Target, an archaeal L-threonylcarbamoyladenylate synthase: MVEVAEVDSEAPSRSVIERAARIIKEGGLVIYPTETVYGLAADARSDEGVARVFEAKSRPLENPISVAVSSLEMAGEAGEISSRAGRLFREFMPGPLSIIVKARSSLSKLLSAGTGKIGIRFPDHLAAQKLIEEFGEPITSTSANISGRPAPFTAQDALDQLGDHVDFAIDSGSVRICRPSTVVDATGEELEIVREGPISVEKLKAALDRPRE

Starting minibinder, 71 residues: PSAEDLRRAREALRAFIAIAAATFRKHPRSPADDDALGPPDYRRYRRSPEGRATHRRLQALLDRYLGLLRR

Here is the predicted structure of the unmutated complex.
């Protein structure tokens, strides 16, 4: 039976965050909240941890898994941050944007699934931010659902799908946005919109067209 | 797990990555966090006999990797 801890989204218990981070360090899987959907965390540097995420979700094995970070510095450790990717990061993150960049070698190669690319998210949720800060390294950023099933907006929805595969869940109640993040690919000459979510294509264009100050 | 088990686990992982990379070269796509989001061409590939065979092969390699680590 998976352990579940409730937290106040505006003041998450430090002891709960510390416990979740220890579980990740020990190779465990943790369900955690974001502003968009509940996510499934493993140590992004661990081949075994990442493999367990694929197994738990029944995720198509050719489909990359993104990472969540708690700073632009950590993002730079996970991937190559171009000037354009950096501008989008500063403008929209923390927030419901994932930016695909070239992956660096410190992360598990299973994450990129042979593409050499990694999506990077800085979630706008205090519990997620504190978890990543406490763990000290990137965690996996993927919705906490069985592949093909709806992404979960509550801890209970995530547990109904994945509870037999995870060691811990942080329950902060219903997510705020209830919509998957916007995803862009910044690896090419032009920005590619992979999925439009809460951040519109118009806002992305406006941010990139704005003169630097 | 024995040293031999760990060596074989690493071999399975390398084979997995090589197959995934070859698949990406044949069917390029931008990575996404949601498994439902691949482009139409890729989704058709996934449902094809070739796509299903590749997926089974990747699954067998992942199962082997995890199985060796759990010995």
């Amino acid at each position: 039976m998976v352990e579940v801890a409730e937290v106040d989204s505006e003041a998450p218990s430090r002891s709960v965050i510390e416990r979740a981070a220890r579980i990740i360090k020990e190779g465990g899987l943790v369900i955690y909240p974001t502003e968009t959907v509940y996510g499934l965390a493993a140590d992004a540097r661990s081949d075994e941890g990442v493999a367990r995420v694929f197994e738990a979700k029944s995720r198509p094995l050719e489909n990359p898994i993104s990472v969540a970070v708690s700073s632009l510095e950590m993002a730079g450790e996970a991937g190559e941050i171009s000037s354009r990717a950096g501008r989008l990061f500063r403008e929209f993150m923390p927030g419901p944007l994932s930016i695909i960049v070239k992956a660096r070698s410190s992360l598990s190669k299973l994450l990129s699934a042979g593409t050499g690319k990694i999506g990077i998210r800085f979630p706008d949720h205090l519990a997620a931010q504190k978890l990543i800060e406490e763990f000290g390294e990137p965690i996996t950023s993927t919705s906490a659902n069985i592949s093909g099933r709806p992404a979960p907006f509550t801890a209970q929805d995530a547990l109904d799908q994945l509870g037999d595969h995870v060691d811990f869940a942080i329950d902060s109640g219903s997510v705020r946005i209830c919509r998957p993040s916007t995803v862009v690919d910044a690896t090419g000459e032009e920005l590619e919109i992979v999925r439009e979510g809460p951040i519109s294509v118009e806002k992305l264009k406006a941010a990139l067209d704005r003169p630097r100050e | 797990p024995s040293a031999e088990d760990l060596r074989r686990a690493r071999e399975a992982l390398r084979a997995f990555i090589a197959i995934a990379a070859a698949t990406f070269r044949k069917h390029p796509r931008s990575p996404a966090d949601d498994d439902a989001l691949g482009p139409p061409d890729y989704r058709r590939y996934r449902r094809s006999p070739e796509g299903r065979a590749t997926h089974r092969r990747l699954q067998a390699l992942l199962d082997r990797y995890l199985g060796l680590l759990r010995r």

Binder helix 1 lies against target L61, K109, L110 and A113 to T115. The following loop reaches target I100, V194 and R195, helix 2 meets E62, and helix 3 covers L61 and the helix running through D47 to E55. All structures and binding effects here are computed, not measured.

Each step mutates the parent sequence, meaning the best design so far.

## Step 1: Y42Q and Y65R

Binder Y42 grazes target E62 and N63, while Y65 rests on D47, E48 and A51 and hydrogen bonds to the E48 backbone. If both mutations are made, binding is likely to be far poorer. No reliable pose emerges. Losing the ring's packing is a plausible cause, though neither mutation is isolated.

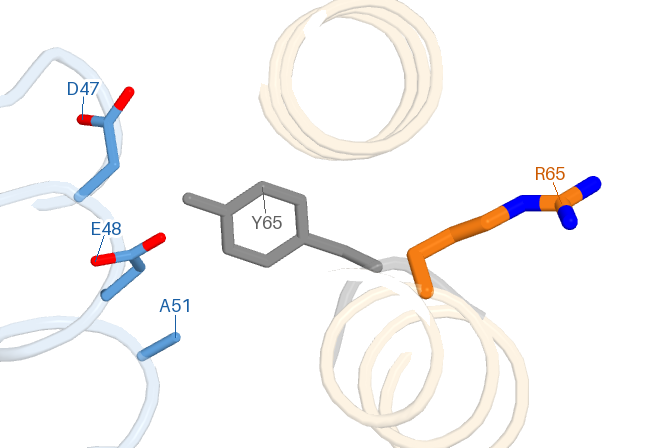
Y65R beside target D47, E48 and A51, with the old side chain gray, the new one orange and target residues blue. Only one of the repeated predictions is pictured each time, with dashes for its possible hydrogen bonds; the text counts only contacts that most of the models share.

## Step 2: L58M and R70L

Binder L58 contacts target L61 and E62, and R70 pairs with E55 near the positive R52. Under these mutations, predicted affinity holds steady. In a shifted pose, M58 keeps both contacts and L70 only brushes E48. Losing an attraction and a repulsion together may even out.

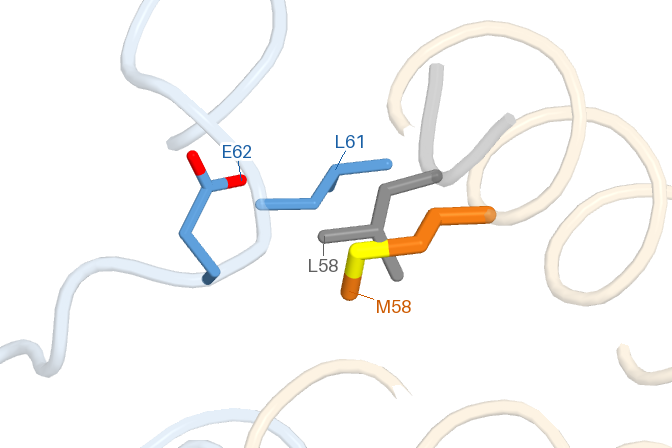
L58M beside target L61 and E62.

## Step 3: A20Q and D35S

Binder A20 sits against target A113, and loop residue D35 skims N63. With these mutations, the modelled complex seems more tightly bound, and this becomes the parent sequence. The pose shifts, and Q20 keeps A113 while hydrogen bonding to the L61 and G114 backbones. S35 makes only glancing contacts. An amide long enough to reach exposed backbone may explain the gain, but both mutations could contribute.

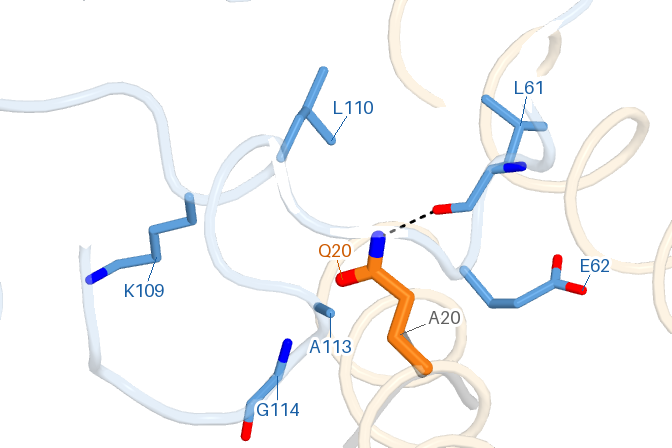
A20Q among target L61, E62, K109, L110, A113 and G114.

## Step 4: S35P

Binder S35 lightly touches target N145, G148, R149 and A151. The predicted verdict on S35P is an equivalent binder. Proline settles against N63 as the pose shifts, suggesting that serine's hydroxyl adds little.

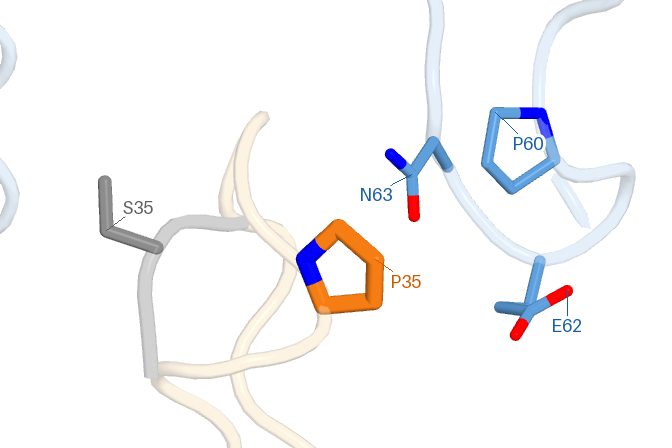
S35P near target P60, E62 and N63, with the old binder overlaid on the new pose.

## Step 5: F24R and L62Y

Binder F24 lies on target T115, and L62 contacts A51, L61 and L110. If these mutations are made, binding is likely to be much weaker. The binder shifts, R24 hydrogen bonds to the E62 and A113 backbones, and Y62 retains only L61. Binder R29 loses its own bond to E62, so the arginines may compete, or tyrosine may fit poorly in leucine's space.

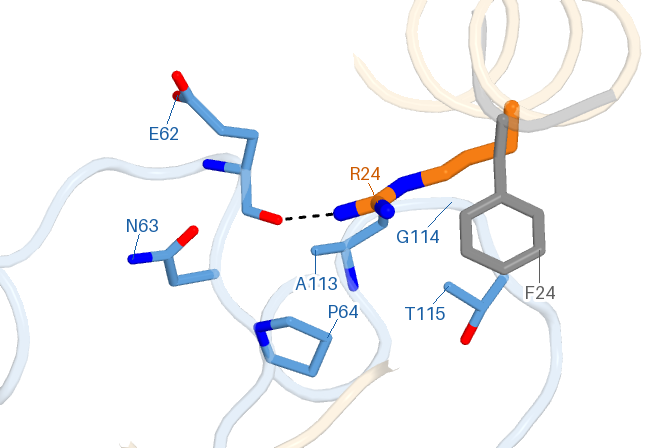
F24R near target E62, A113, G114 and T115, with the old binder overlaid on the new pose.

## Step 6: Y65Q

Binder Y65 now packs against target D47 and hydrogen bonds to it. Under Y65Q, predicted affinity drops sharply. No dependable pose remains. This lone mutation shows that the tyrosine matters, probably because a flexible polar chain cannot replace its broad ring.

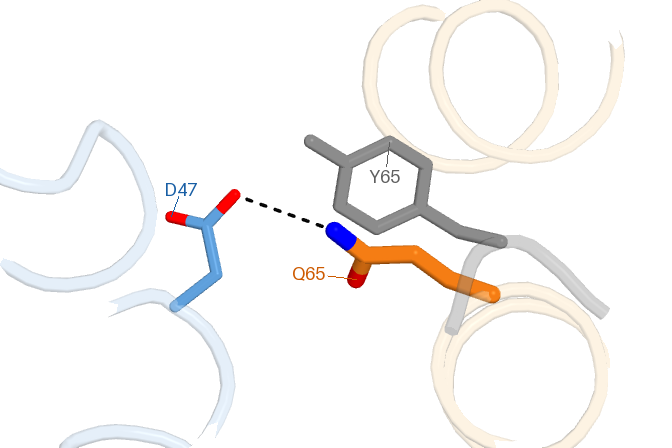
Y65Q beside target D47.

## Step 7: I17N and R29E

Binder I17 leans on target K109, while R29 hydrogen bonds to N63 and the E62 backbone. With this pair, the modelled complex seems more loosely bound. In the shifted pose, N17 hardly reaches K109 or L110, and E29 has no lasting contact. Reduced nonpolar packing and repulsion from target E62 are both plausible causes.

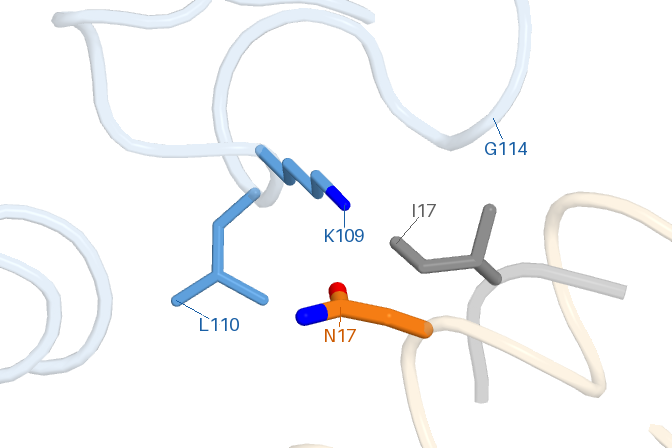
I17N near target K109, L110 and G114.

## Step 8: A21E

Binder A21, in helix 1, touches target G114. The computed verdict on A21E is an improved binder, which becomes the parent sequence. E21 forms a salt bridge with target K109, and a shift returns binder L13 to D47 and L110. Either the charge pairing or the reseating could supply the gain.

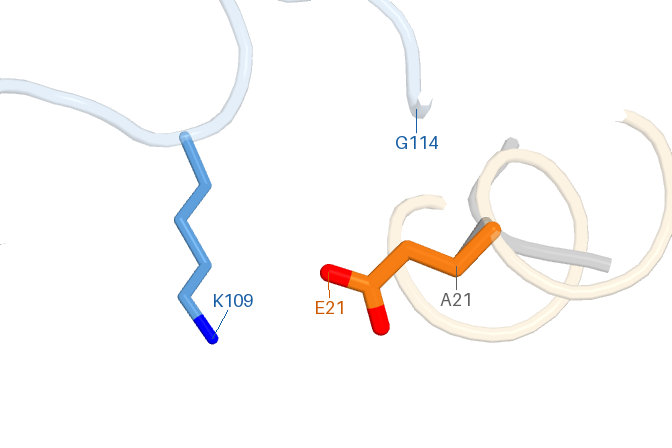
A21E near target K109 and G114, with the old binder overlaid on the new pose.

## Step 9: F16I and R46H

Binder F16 covers target L61 and L110, and R46 forms a salt bridge with E62. If both are mutated, binding is likely to be comparable. I16 reaches both leucines, while H46 makes no stable contact, so the bridge to E62 appears dispensable here.

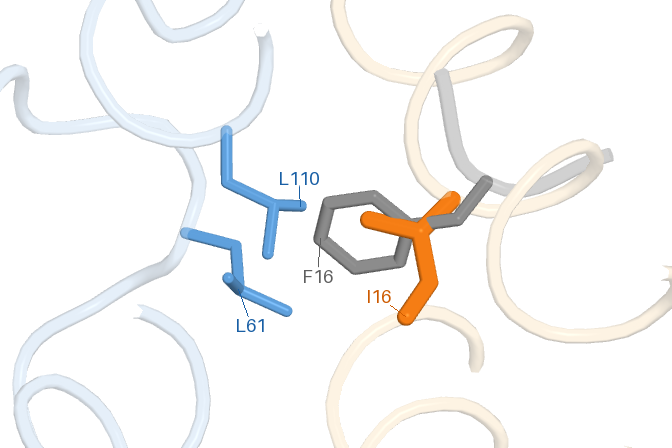
F16I beside target L61 and L110.

## Step 10: L58Y and L62E

In binder helix 3, L58 grazes target L61 and L62 rests on A51. Under these mutations, predicted affinity falls steeply. The binder finds no convincing pose. Burying a carboxylate against nonpolar surface is probably costly, and the tyrosine may add crowding.

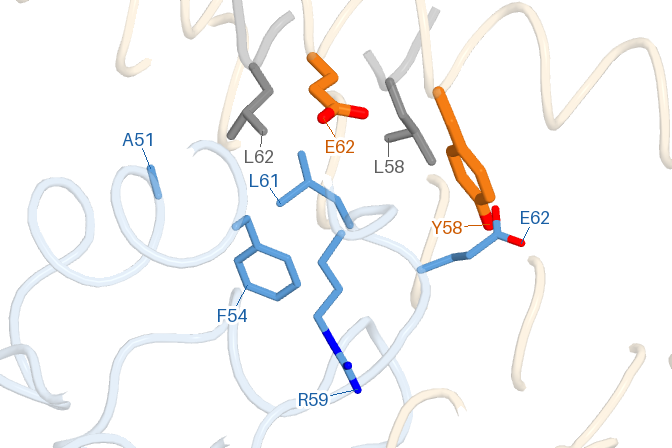
L62E and L58Y near target A51, F54, R59, L61 and E62.

## Step 11: S30A and A36E

In the binder loop, S30 just reaches target E192 and A36 has no regular partner. With these mutations, the modelled complex seems less tightly held. A30 loses touch, E36 brushes P60 and N63, and binder E21 and R29 lose bonds to K109 and A113, respectively. The contacts offer no clear explanation.

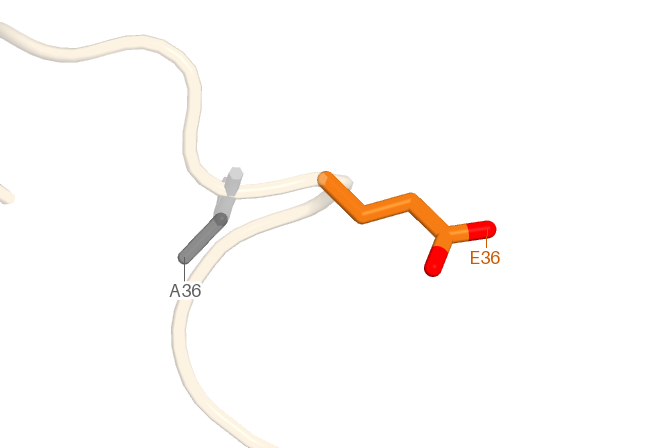
A36E, with no target residue close enough to draw.

## Step 12: Q20F and R29E

Binder Q20 hydrogen bonds to the backbone of target L61, and R29 to those of E62 and A113. The predicted verdict is a severely impaired binder. No trustworthy pose results. Neither new side chain can donate a hydrogen bond, which may leave these target loops unanchored.

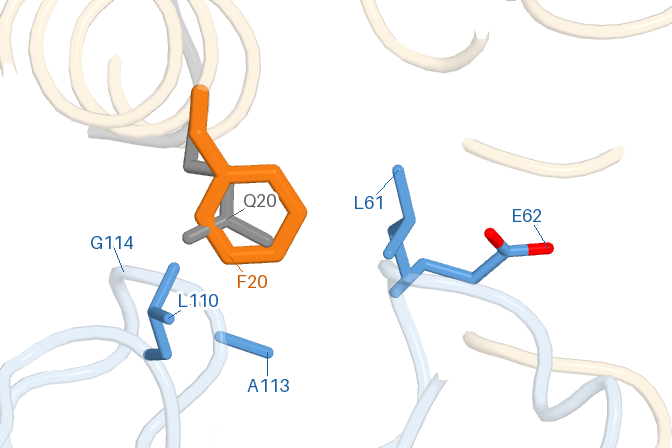
Q20F among target L61, E62, L110, A113 and G114.

## Step 13: Y42M and R46K

From binder helix 2, Y42 packs against target E62 and R46 pairs with its charge. If these mutations are made, binding is likely to be poorer. M42 disengages, and K46 only skims E62 and N63. Since R46H was tolerated, losing the ring, or both contacts together, is the likelier cause.

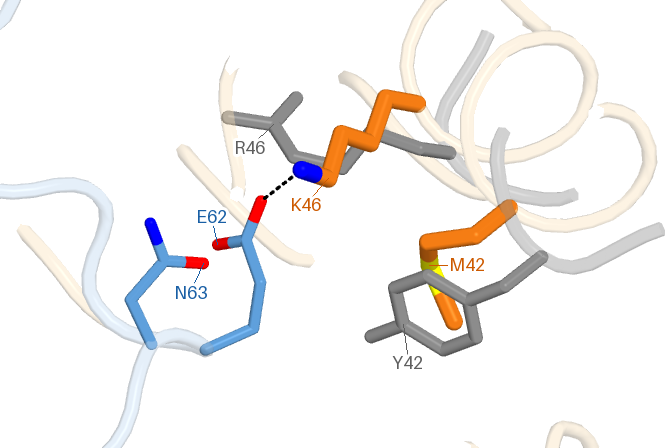
R46K and Y42M near target E62 and N63.

## Step 14: A32L and Y65N

Binder A32 brushes target V194, while Y65 covers D47, E48 and A51. Under this pair, computed affinity goes down a long way. L32 gains packing against I100, but N65 scarcely reaches A51. Step 6 makes the missing tyrosine the main suspect.

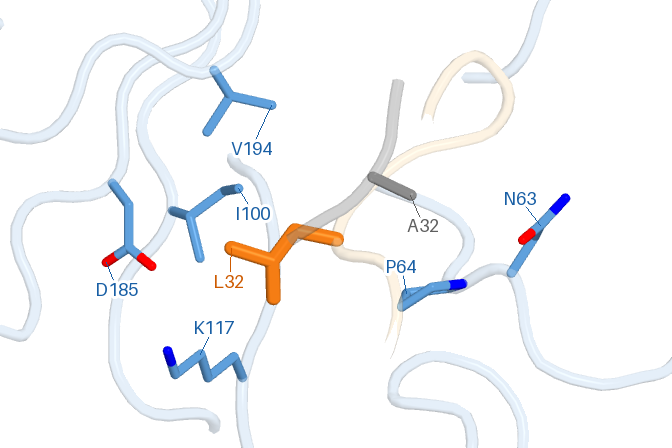
A32L among target N63, P64, I100, K117, D185 and V194.

## Step 15: F16I

Binder F16 lies against target L61 and L110. With F16I alone, the modelled complex seems just as tightly bound. Isoleucine keeps both contacts, suggesting that this patch does not need an aromatic ring.

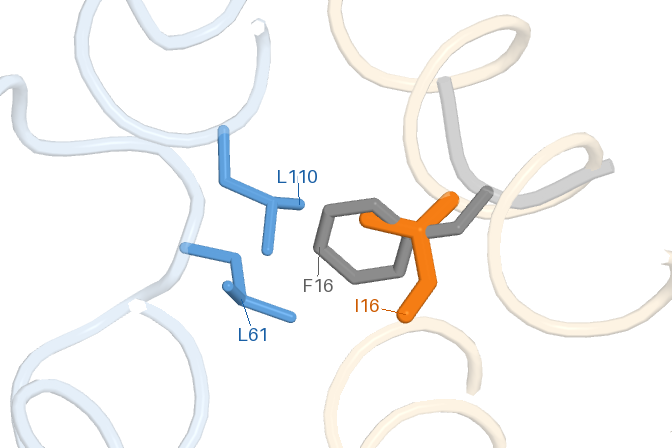
F16I against target L61 and L110.

## Step 16: P31A and A36E

Binder P31 contacts target I100, D185 and V194, while A36 has no steady partner. The predicted verdict is an equivalent binder. A31 only grazes I100 and E36 stays free, so proline's packing seems expendable. Tolerance of A36E here also hints that S30A contributed to the loss in step 11.

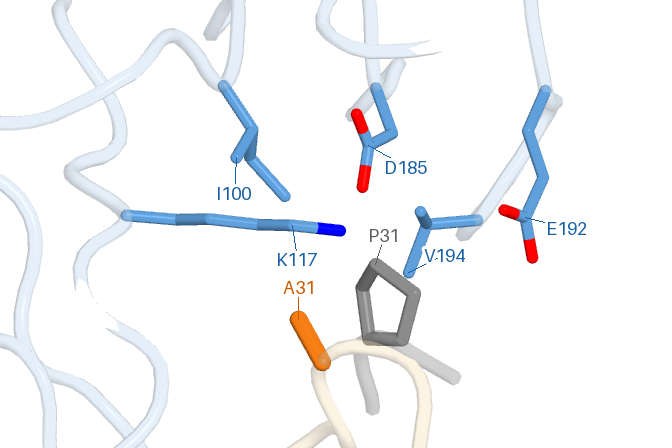
P31A near target I100, K117, D185, E192 and V194.

## Step 17: F24S and R46Y

Binder F24 covers target G114 and T115, and R46 pairs with E62. If both are replaced, binding is likely to be weaker. S24 hydrogen bonds to the G114 backbone but gives up T115, and Y46 touches E62 without a salt bridge. As in step 5, polar bonds may not make up for the phenyl ring, though F24S is not isolated.

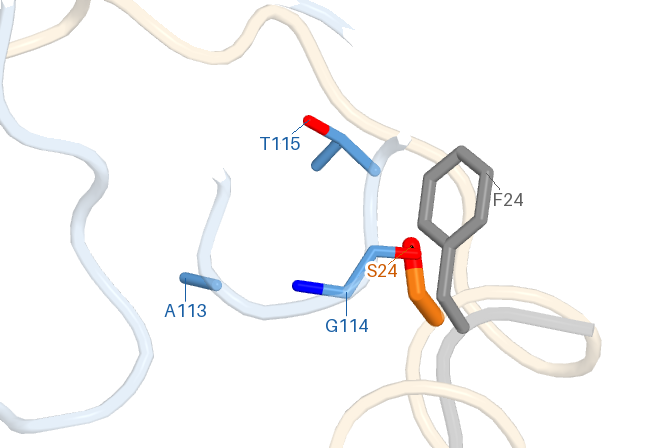
F24S beside target A113, G114 and T115.

## Step 18: F16I and G38N

Binder F16 contacts target L61 and L110, and loop residue G38 has no persistent contact. Under these mutations, predicted affinity goes up, and both are kept. I16 holds both leucines, and N38 has no steady partner either. Binder R29 gains target N63, P64 and T115 but loses A113, and the E21 salt bridge goes. Because F16I alone was neutral, G38N makes the difference in this background, perhaps by restricting the loop's shape.

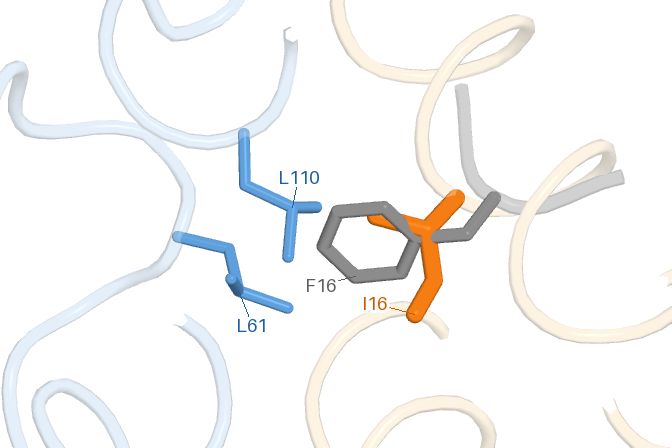
F16I next to target L61 and L110.

The best design overall carries F16I, A20Q, A21E, D35S and G38N, and is predicted to bind far better than the start: PSAEDLRRAREALRAIIAIQEATFRKHPRSPADDSALNPPDYRRYRRSPEGRATHRRLQALLDRYLGLLRR

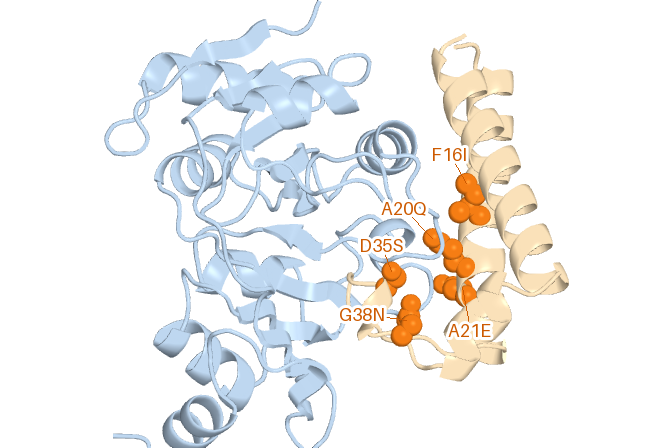
The final complex, with the target pale blue, the binder pale orange and side chains that differ from the start as orange spheres.

## What the predictions favor

The clearest preference is for tyrosine at binder position 65, against target D47, E48 and A51. The predictions also favor nonpolar side chains around target L61: phenylalanine or isoleucine at 16, leucine or methionine at 58, and leucine at 62. Paired mutations support keeping F24 over target G114 and T115, Y42 near E62, and Q20 and R29 as hydrogen bond donors to the target's loop backbone.

Glutamate is favored at binder position 21, although its bridge to target K109 comes and goes, and so is asparagine at 38 alongside I16. Positions 31, 35 and 70 appear more forgiving.

Avoid replacing Y65 with a flexible polar side chain. Designs with acids at 29 or 62, aromatics at 20, 58 or 62, or polar residues at 24 are also predicted to bind worse, though each of those changes came with a second mutation.